Side-chain preferences of a minibinder against Streptomyces chorismate mutase

An asparagine on a helix of Streptomyces chorismate mutase lay where the first and third helices of an 88-residue minibinder met the enzyme, among both aliphatic and charged side chains. All structures and effects on binding described here were computed, and none was tested by experiment.

Target sequence: MRLPESSGGTSRSQDRLAEIDARIVQLIRQRIEEEHLLADARRAAGLPRTDLSRENETVRYYDQELKTCGANLALLLLVMR

Starting binder sequence: LSNLSPKELKKVLKGLSKLNAELNIIRIDDALEDASEEKIKKLESAKRKIEKITSDVLKALDDEDDKDKMEELSDSYREEVYDIVDNV

Computed backbone of the complex, before any changes:
């Protein structure tokens, strides 16, 4: 008796990717919340809400860790705020 | 990206450079909303510089056939953008 090729392996891998994607979305939402809190704290202190040099540290980090597309990913995160 | 032909890599790097410029201009426009008069001048100058070096890198990529040199151009472009934005 031949057992069918298990689709459970692909389905389980798809389930793990979906779980990872949900965690990524959750962290992005949390990052947006933290950005808003930082902007509010800066405004209360009389500072500009953005600090482009500090944001560049983030962009450089993603560039270093995620290769060619990492910089653009970080830039998208920054503009989404 | 290592498995792309030179023609394919050129298209991708040009697209990534254009997107990088557009997103940085959005960041600068956000900073302009509450910038001092002195900062406004620096931010507007940064936008012009970004547009200039973006045009330059797109032309340089068009003229380049070596994948390693294309990646060097792209890397150098991102460093130039970082420097422009850091100096505002």
């Amino acid at each position: 008796m031949r057992l069918p090729e298990s689709s459970g392996g692909t389905s389980r891998s798809q389930d793990r990717l979906a779980e990872i994607d949900a965690r990524i979305v959750q962290l992005i939402r949390q990052r947006i919340e933290e950005e808003h809190l930082l902007a509010d704290a800066r405004r209360a202190a009389g500072l500009p809400r953005t600090d482009l040099s500090r944001e560049n540290e983030t962009v450089r980090y993603y560039d270093q860790e995620l290769k060619t597309c990492g910089a653009n990913l970080a830039l998208l995160l920054l503009v989404m705020r | 990206l290592s498995n792309l032909s030179p023609k394919e890599l050129k298209k991708v790097l040009k697209g990534l450079s254009k997107l990088n410029a557009e997103l940085n201009i959005i960041r600068i426009d956000d900073a302009l909303e509450d910038a001092s008069e002195e900062k406004i001048k620096k931010l507007e100058s940064a936008k012009r510089k970004i547009e200039k070096i973006t045009s330059d890198v797109l032309k340089a990529l068009d003229d380049e056939d070596d994948k390693d040199k294309m990646e060097e151009l792209s890397d150098s472009y991102r460093e130039e953008v970082y420097d422009i934005v850091d100096n505002v």

That asparagine, target Asn56, initially formed hydrogen bonds with binder Arg27, Asp86 and the backbone of Tyr82. Each candidate was made by mutating the current lead, at first the starting binder, and was compared with it.

Leu32Ile + Val85Ile strengthened the modelled interaction and became the current lead. Binder position 32 had no stable target contact, while Ile85 on the third helix, like the valine, rested against target Leu52 and Asn56. The extra carbon may have filled that space better, although the mutations were not separated.

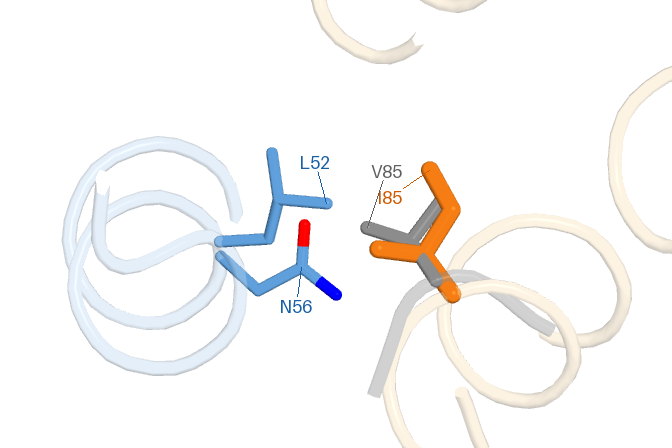
Val85Ile beside target Leu52 and Asn56, with the old side chain in gray, the new in orange and target residues in blue. Throughout, dashed lines are the polar contacts of just the one model drawn; the description keeps to bonds found in a majority of the models.

Asn24Ser + Leu43Glu + Ile85Met was predicted to be strongly deleterious. Ser24 only grazed target Leu75, Glu43 lost a marginal contact with target Leu52, and Met85 scarcely met target Leu52 and Asn56. Looser packing plausibly outweighed the contacts gained elsewhere.

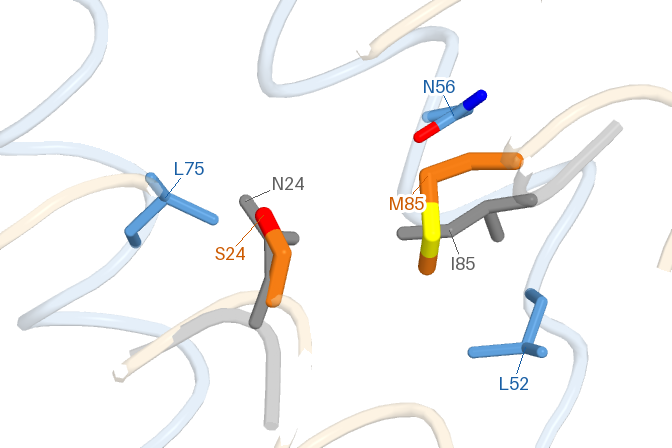
Ile85Met and Asn24Ser with target Leu52, Asn56 and Leu75.

With Leu19Pro + Asn20Asp + Arg27Phe, the modelled interaction became far weaker, and the binder could not be placed reliably. Arg27 had lain against target Leu52, hydrogen-bonded to its backbone and to target Asn56, and formed a salt bridge with target Glu55. Phenylalanine cannot supply those polar bonds, but proline may also have disrupted the first helix.

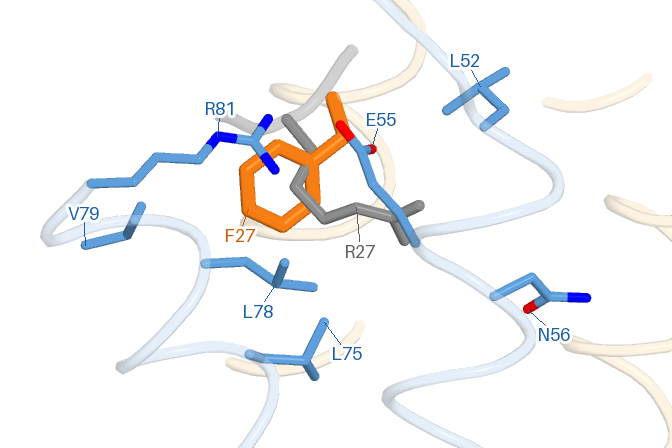
Arg27Phe among target residues including Leu52, Glu55 and Asn56.

Glu79Asp + Tyr82Gln, both on the third helix, weakened the modelled interaction. Binder Glu79 had paired with target Arg60, whereas the shorter aspartate sat near the like charge of target Asp63. Gln82 still touched target Val59 and Arg60, but its side chain bonded to target Asn56 instead of Asp63. Either change could have been responsible.

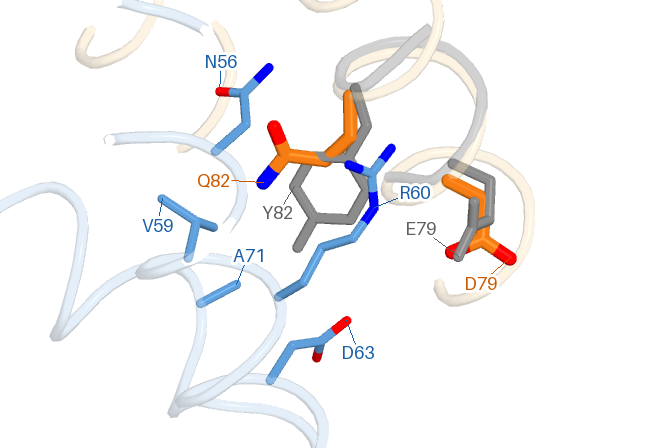
Tyr82Gln and Glu79Asp with target Asn56, Val59, Arg60 and Asp63.

Asn20Gln + Asp30Ser + Tyr82Ile was predicted to be deleterious. Gln20 lost a hydrogen bond to target Asn72, while Ser30 gained one to target Thr50. Ile82 stayed against target Val59 and Arg60 without the tyrosine's bond to Asp63. The cost could not be assigned to any one mutation.

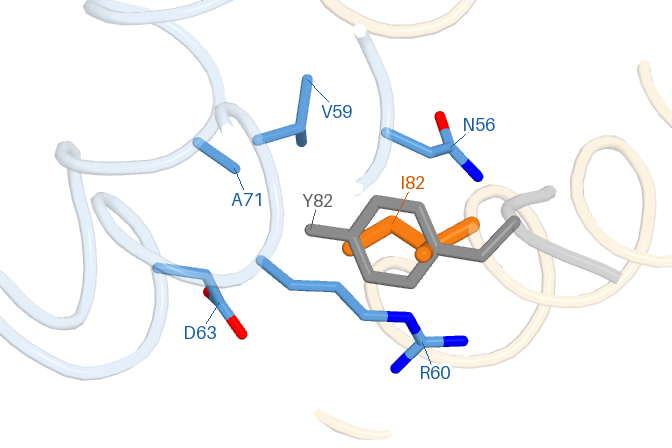
Tyr82Ile with target Asn56, Val59, Arg60 and Asp63.

The modelled interaction weakened greatly with Leu23Gln + Arg78Asn. Gln23, on the first helix, kept the leucine's contacts with target Leu75, Leu76 and Val79, but placed a polar amide on that hydrophobic patch. Asn78 lost the arginine's salt bridge with target Asp63, and binder Asn20 no longer bonded to target Asn72. Both mutations may have contributed.

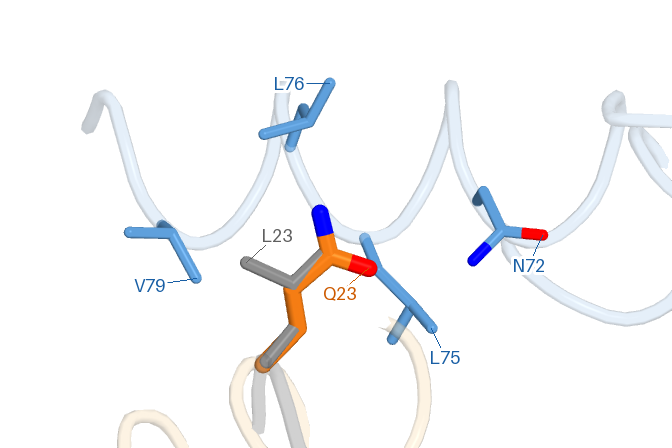
Leu23Gln with target Asn72, Leu75, Leu76 and Val79.

Asp30Glu + Tyr82Ile gave a weaker modelled interaction. Glu30 gained a salt bridge with target Arg81, Ile82 again made no bond to target Asp63, and binder Asn20, Ile26 and Arg78 lost packing contacts. Isoleucine, which branches next to the backbone, may have fitted poorly here, though its effect was not isolated.

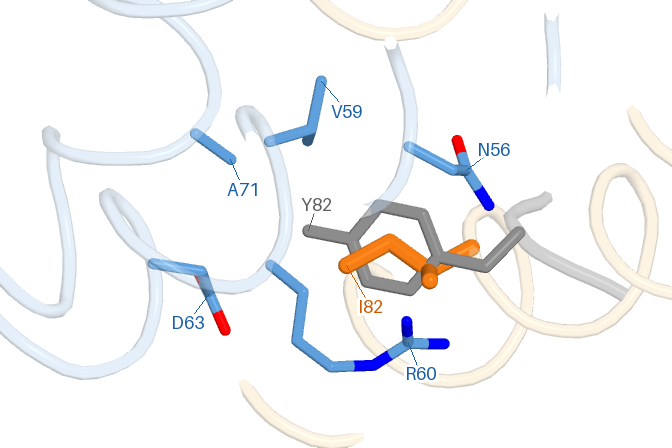
Tyr82Ile beside target Asn56, Val59, Arg60, Asp63 and Ala71.

Tyr82Leu alone was predicted to be beneficial and was carried into the current lead. Leucine kept the backbone hydrogen bond to target Asn56 and the contacts with target Val59 and Arg60, and it also settled against Asn56. The tyrosine's bond to target Asp63 was therefore dispensable, which suggested that side-chain shape mattered more at this position.

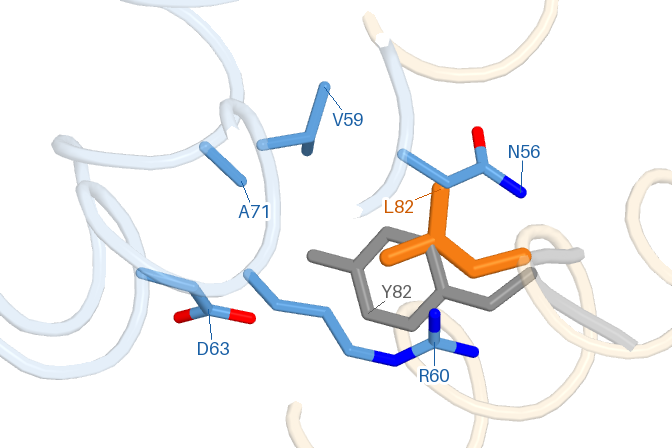
Tyr82Leu with target Asn56, Val59, Arg60 and Asp63.

Glu79Gln was predicted to be neutral and was not retained. A salt bridge with target Arg60 gave way to a hydrogen bond with target Asp63, perhaps an exchange of similar value.

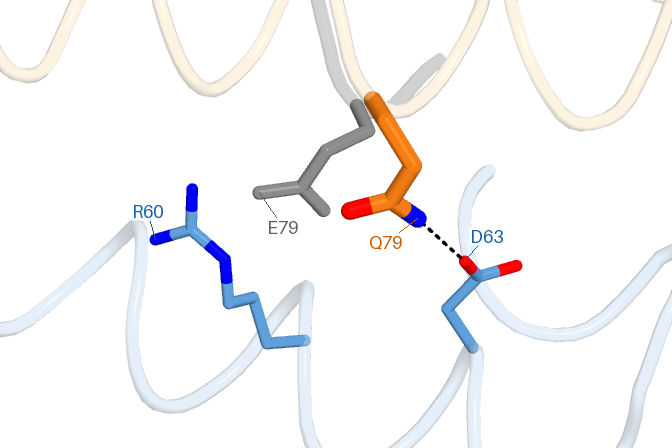
Glu79Gln with target Arg60 and Asp63.

Leu13Phe + Arg27Glu + Asp86Lys made the modelled interaction far weaker, leaving no dependable arrangement of the complex. Binder Leu13 had only brushed target Thr68, but Arg27 had paired with target Glu55, and binder Asp86 with target Arg60. Reversing both charges probably turned attraction into repulsion on either side of target Asn56.

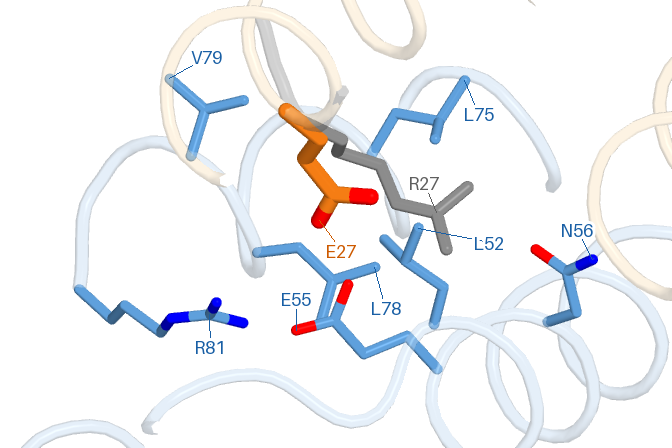
Arg27Glu, laid onto the earlier design's pose, with target residues including Leu52, Glu55 and Asn56.

For Leu1Gln + Leu23Ile, the predicted effect was strongly deleterious. Gln1 still met target Thr68, and Ile23 touched target Val79 as well as Leu75 and Leu76. However, binder Leu19 lost contact with target Asn72, and binder Ile26 with target Val79. The altered branching at position 23 may have unsettled the first helix, although the contacts did not fully explain so large a loss.

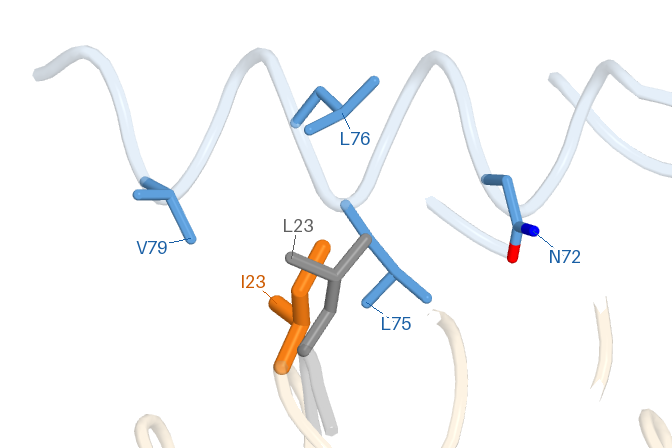
Leu23Ile with target Asn72, Leu75, Leu76 and Val79.

The modelled interaction grew stronger with Leu1Met + Asp30Arg + Glu51Lys, which became the current lead. Met1 preserved the contact with target Thr68, and binder position 51, on the second helix, had no stable contact before or after. Asp30 had formed a salt bridge with target Arg49 and a hydrogen bond with target Thr50. Arg30 instead lay against target Val79 and hydrogen-bonded to the backbone of target Leu78 and Val79, despite the nearby like charge of target Arg81. Carbonyls at the end of a helix are good partners for arginine, making this the likeliest source of the gain, though Arg30 was not examined alone.

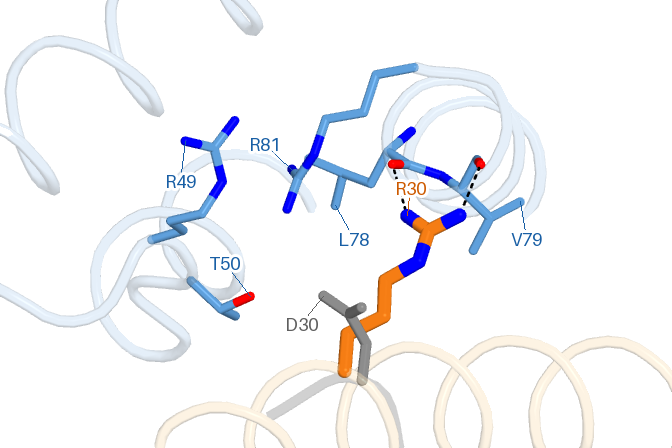
Asp30Arg with target Arg49, Thr50, Leu78, Val79 and Arg81.

Asn20Trp + Arg27Gly + Arg78Lys was predicted to be highly deleterious, and the binder's position became uncertain. Binder Asn20 had bonded to target Asn72, and binder Arg78 had paired with target Asp63. Glycine removed the entire side chain that had linked position 27 to target Leu52, Glu55 and Asn56. That was a plausible cause, though the bulky tryptophan may also have interfered.

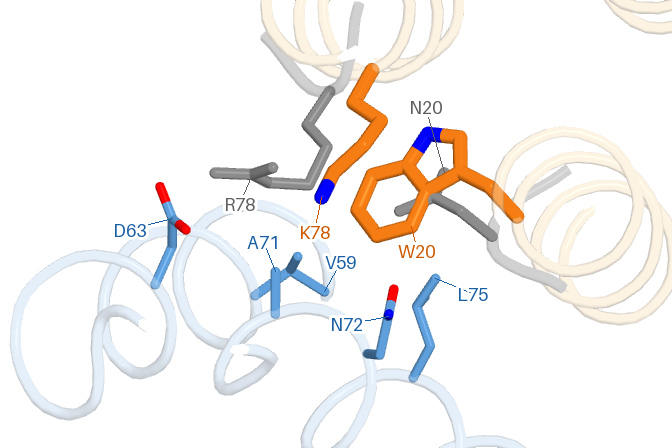
Asn20Trp and Arg78Lys with target Val59, Asp63, Ala71, Asn72 and Leu75.

The single mutation Ile85Arg weakened the modelled interaction greatly. Arg85 gave up the packing against target Leu52 and bonded to target Glu55 and Asn56, both already partners of binder Arg27. Arg27 lost its bond to the Leu52 backbone and came near the like charge of target Arg81, while binder Leu23 and Ile26 lost contact with target Val79. The second arginine appeared to crowd the first, so that its new bonds cost more than they contributed.

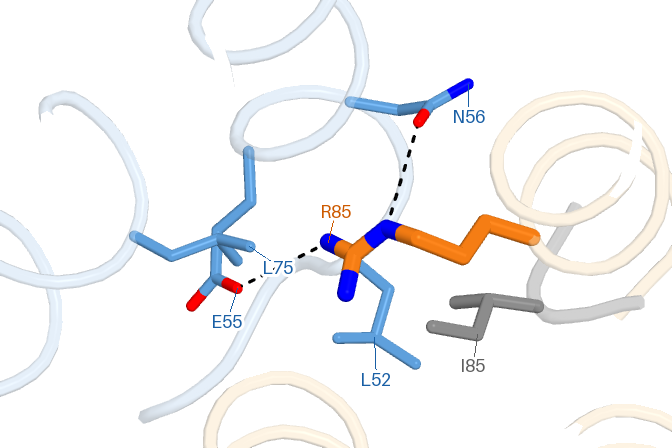
Ile85Arg with target Leu52, Glu55, Asn56 and Leu75.

Arg27Thr + Ile85Asn produced a much weaker modelled interaction. The short threonine made none of the arginine's polar bonds and hardly reached the target. Asn85 met target Asn56 rather than Leu52, and binder Ala31 also lost its contact with that leucine. A new contact there from binder Val88 apparently did not compensate.

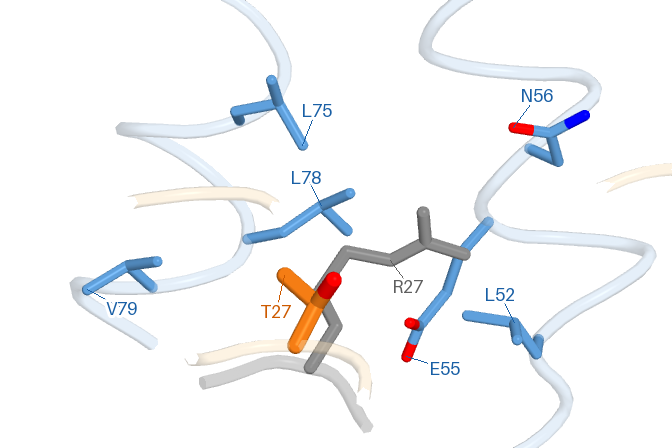
Arg27Thr with target residues including Leu52, Glu55 and Asn56.

Asn3His + Lys10Arg + Glu79Gln left the modelled interaction essentially unchanged, and the current lead was kept. Binder positions 3 and 10 had no lasting target contact in either form. Gln79 again traded the salt bridge with target Arg60 for a hydrogen bond with target Asp63, consistent with its neutral effect alone.

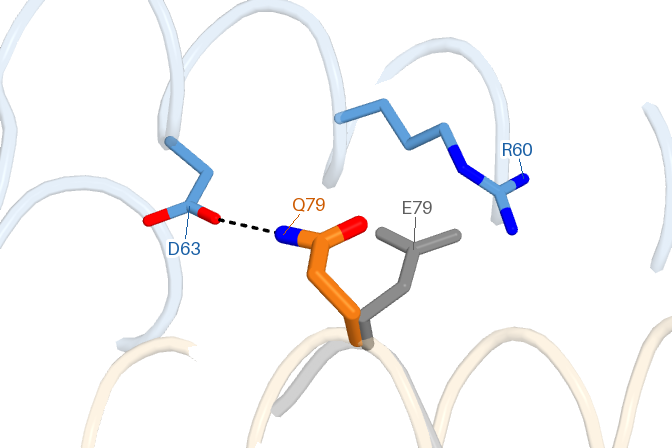
Glu79Gln beside target Arg60 and Asp63.

Arg27Gln + Leu82Met was predicted to be deleterious. In place of the arginine's network, Gln27 offered only a hydrogen bond to target Glu55. Met82 reached target Asp63 but no longer rested against Asn56, although its backbone bond remained. The thinner network at position 27 seemed a likely cause, but the two effects were not separated.

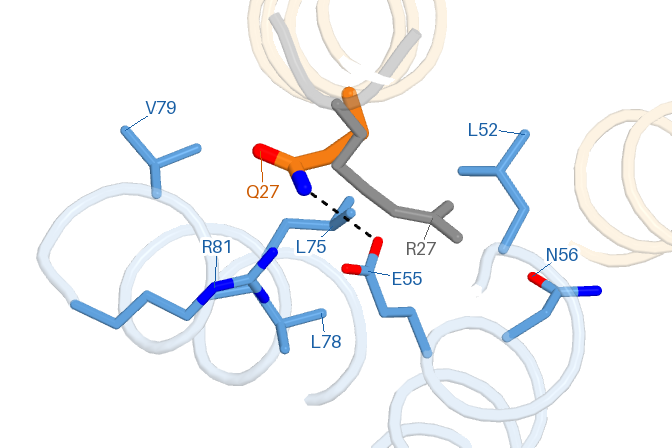
Arg27Gln with target residues including Leu52, Glu55 and Asn56.

With Leu82Trp alone, the modelled interaction became far weaker. Tryptophan kept the contacts with target Val59 and Arg60 and extended to Asp63, but lost the packing against target Asn56. The salt bridge between binder Glu79 and target Arg60 also disappeared. Since Glu79Gln had given up that bridge without penalty, a poor fit of the large ring was the more plausible explanation.

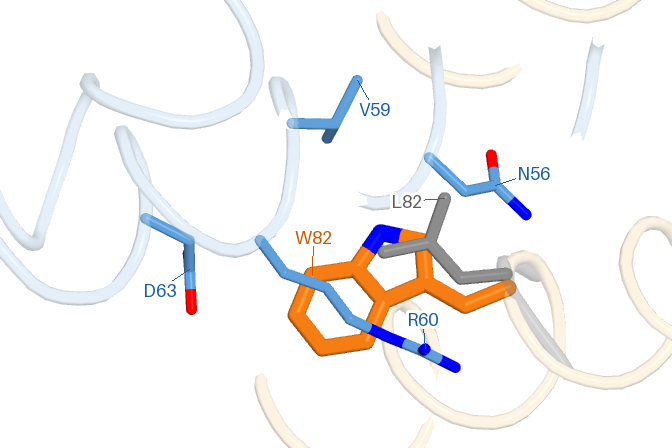
Leu82Trp with target Asn56, Val59, Arg60 and Asp63.

The best design overall carried Leu1Met + Asp30Arg + Leu32Ile + Glu51Lys + Tyr82Leu + Val85Ile. Its modelled interaction was far stronger than that of the starting binder, and its interface was predicted with confidence.

Final binder sequence: MSNLSPKELKKVLKGLSKLNAELNIIRIDRAIEDASEEKIKKLESAKRKIKKITSDVLKALDDEDDKDKMEELSDSYREEVLDIIDNV

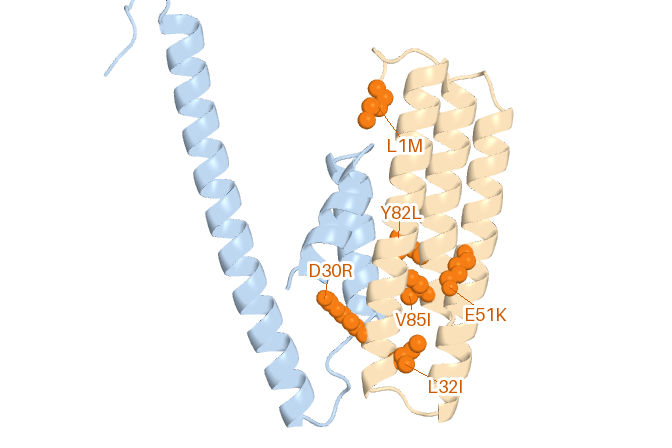
The whole final complex, with the target in pale blue, the binder in pale orange and the side chains that differ from the start as orange spheres.

Taken together, the predictions favored a binder with arginine at position 27, joining target Glu55, Asn56 and the Leu52 backbone. Every candidate that replaced it fared worse, although each also carried other mutations. Around it, they favored aliphatic side chains of particular shapes: leucine at 82 against target Asn56, Val59 and Arg60, isoleucine at 85 against target Leu52 and, on the evidence of paired mutations, leucine at 23 against target Leu75, Leu76 and Val79. Arginine at 30 appeared to suit the backbone of target Leu78 and Val79. The best design also kept binder Asn20 bonded to target Asn72, binder Arg78 to target Asp63, and binder Asp86 to target Asn56 and Arg60, while binder position 79 accepted either glutamate or glutamine.

The clearest predicted liabilities were tryptophan at binder position 82 and a competing arginine at 85. Combined mutations also argued, less directly, against glutamine or isoleucine at 23, isoleucine at 82, proline within the first helix, and charge reversals opposite target Glu55 and Arg60.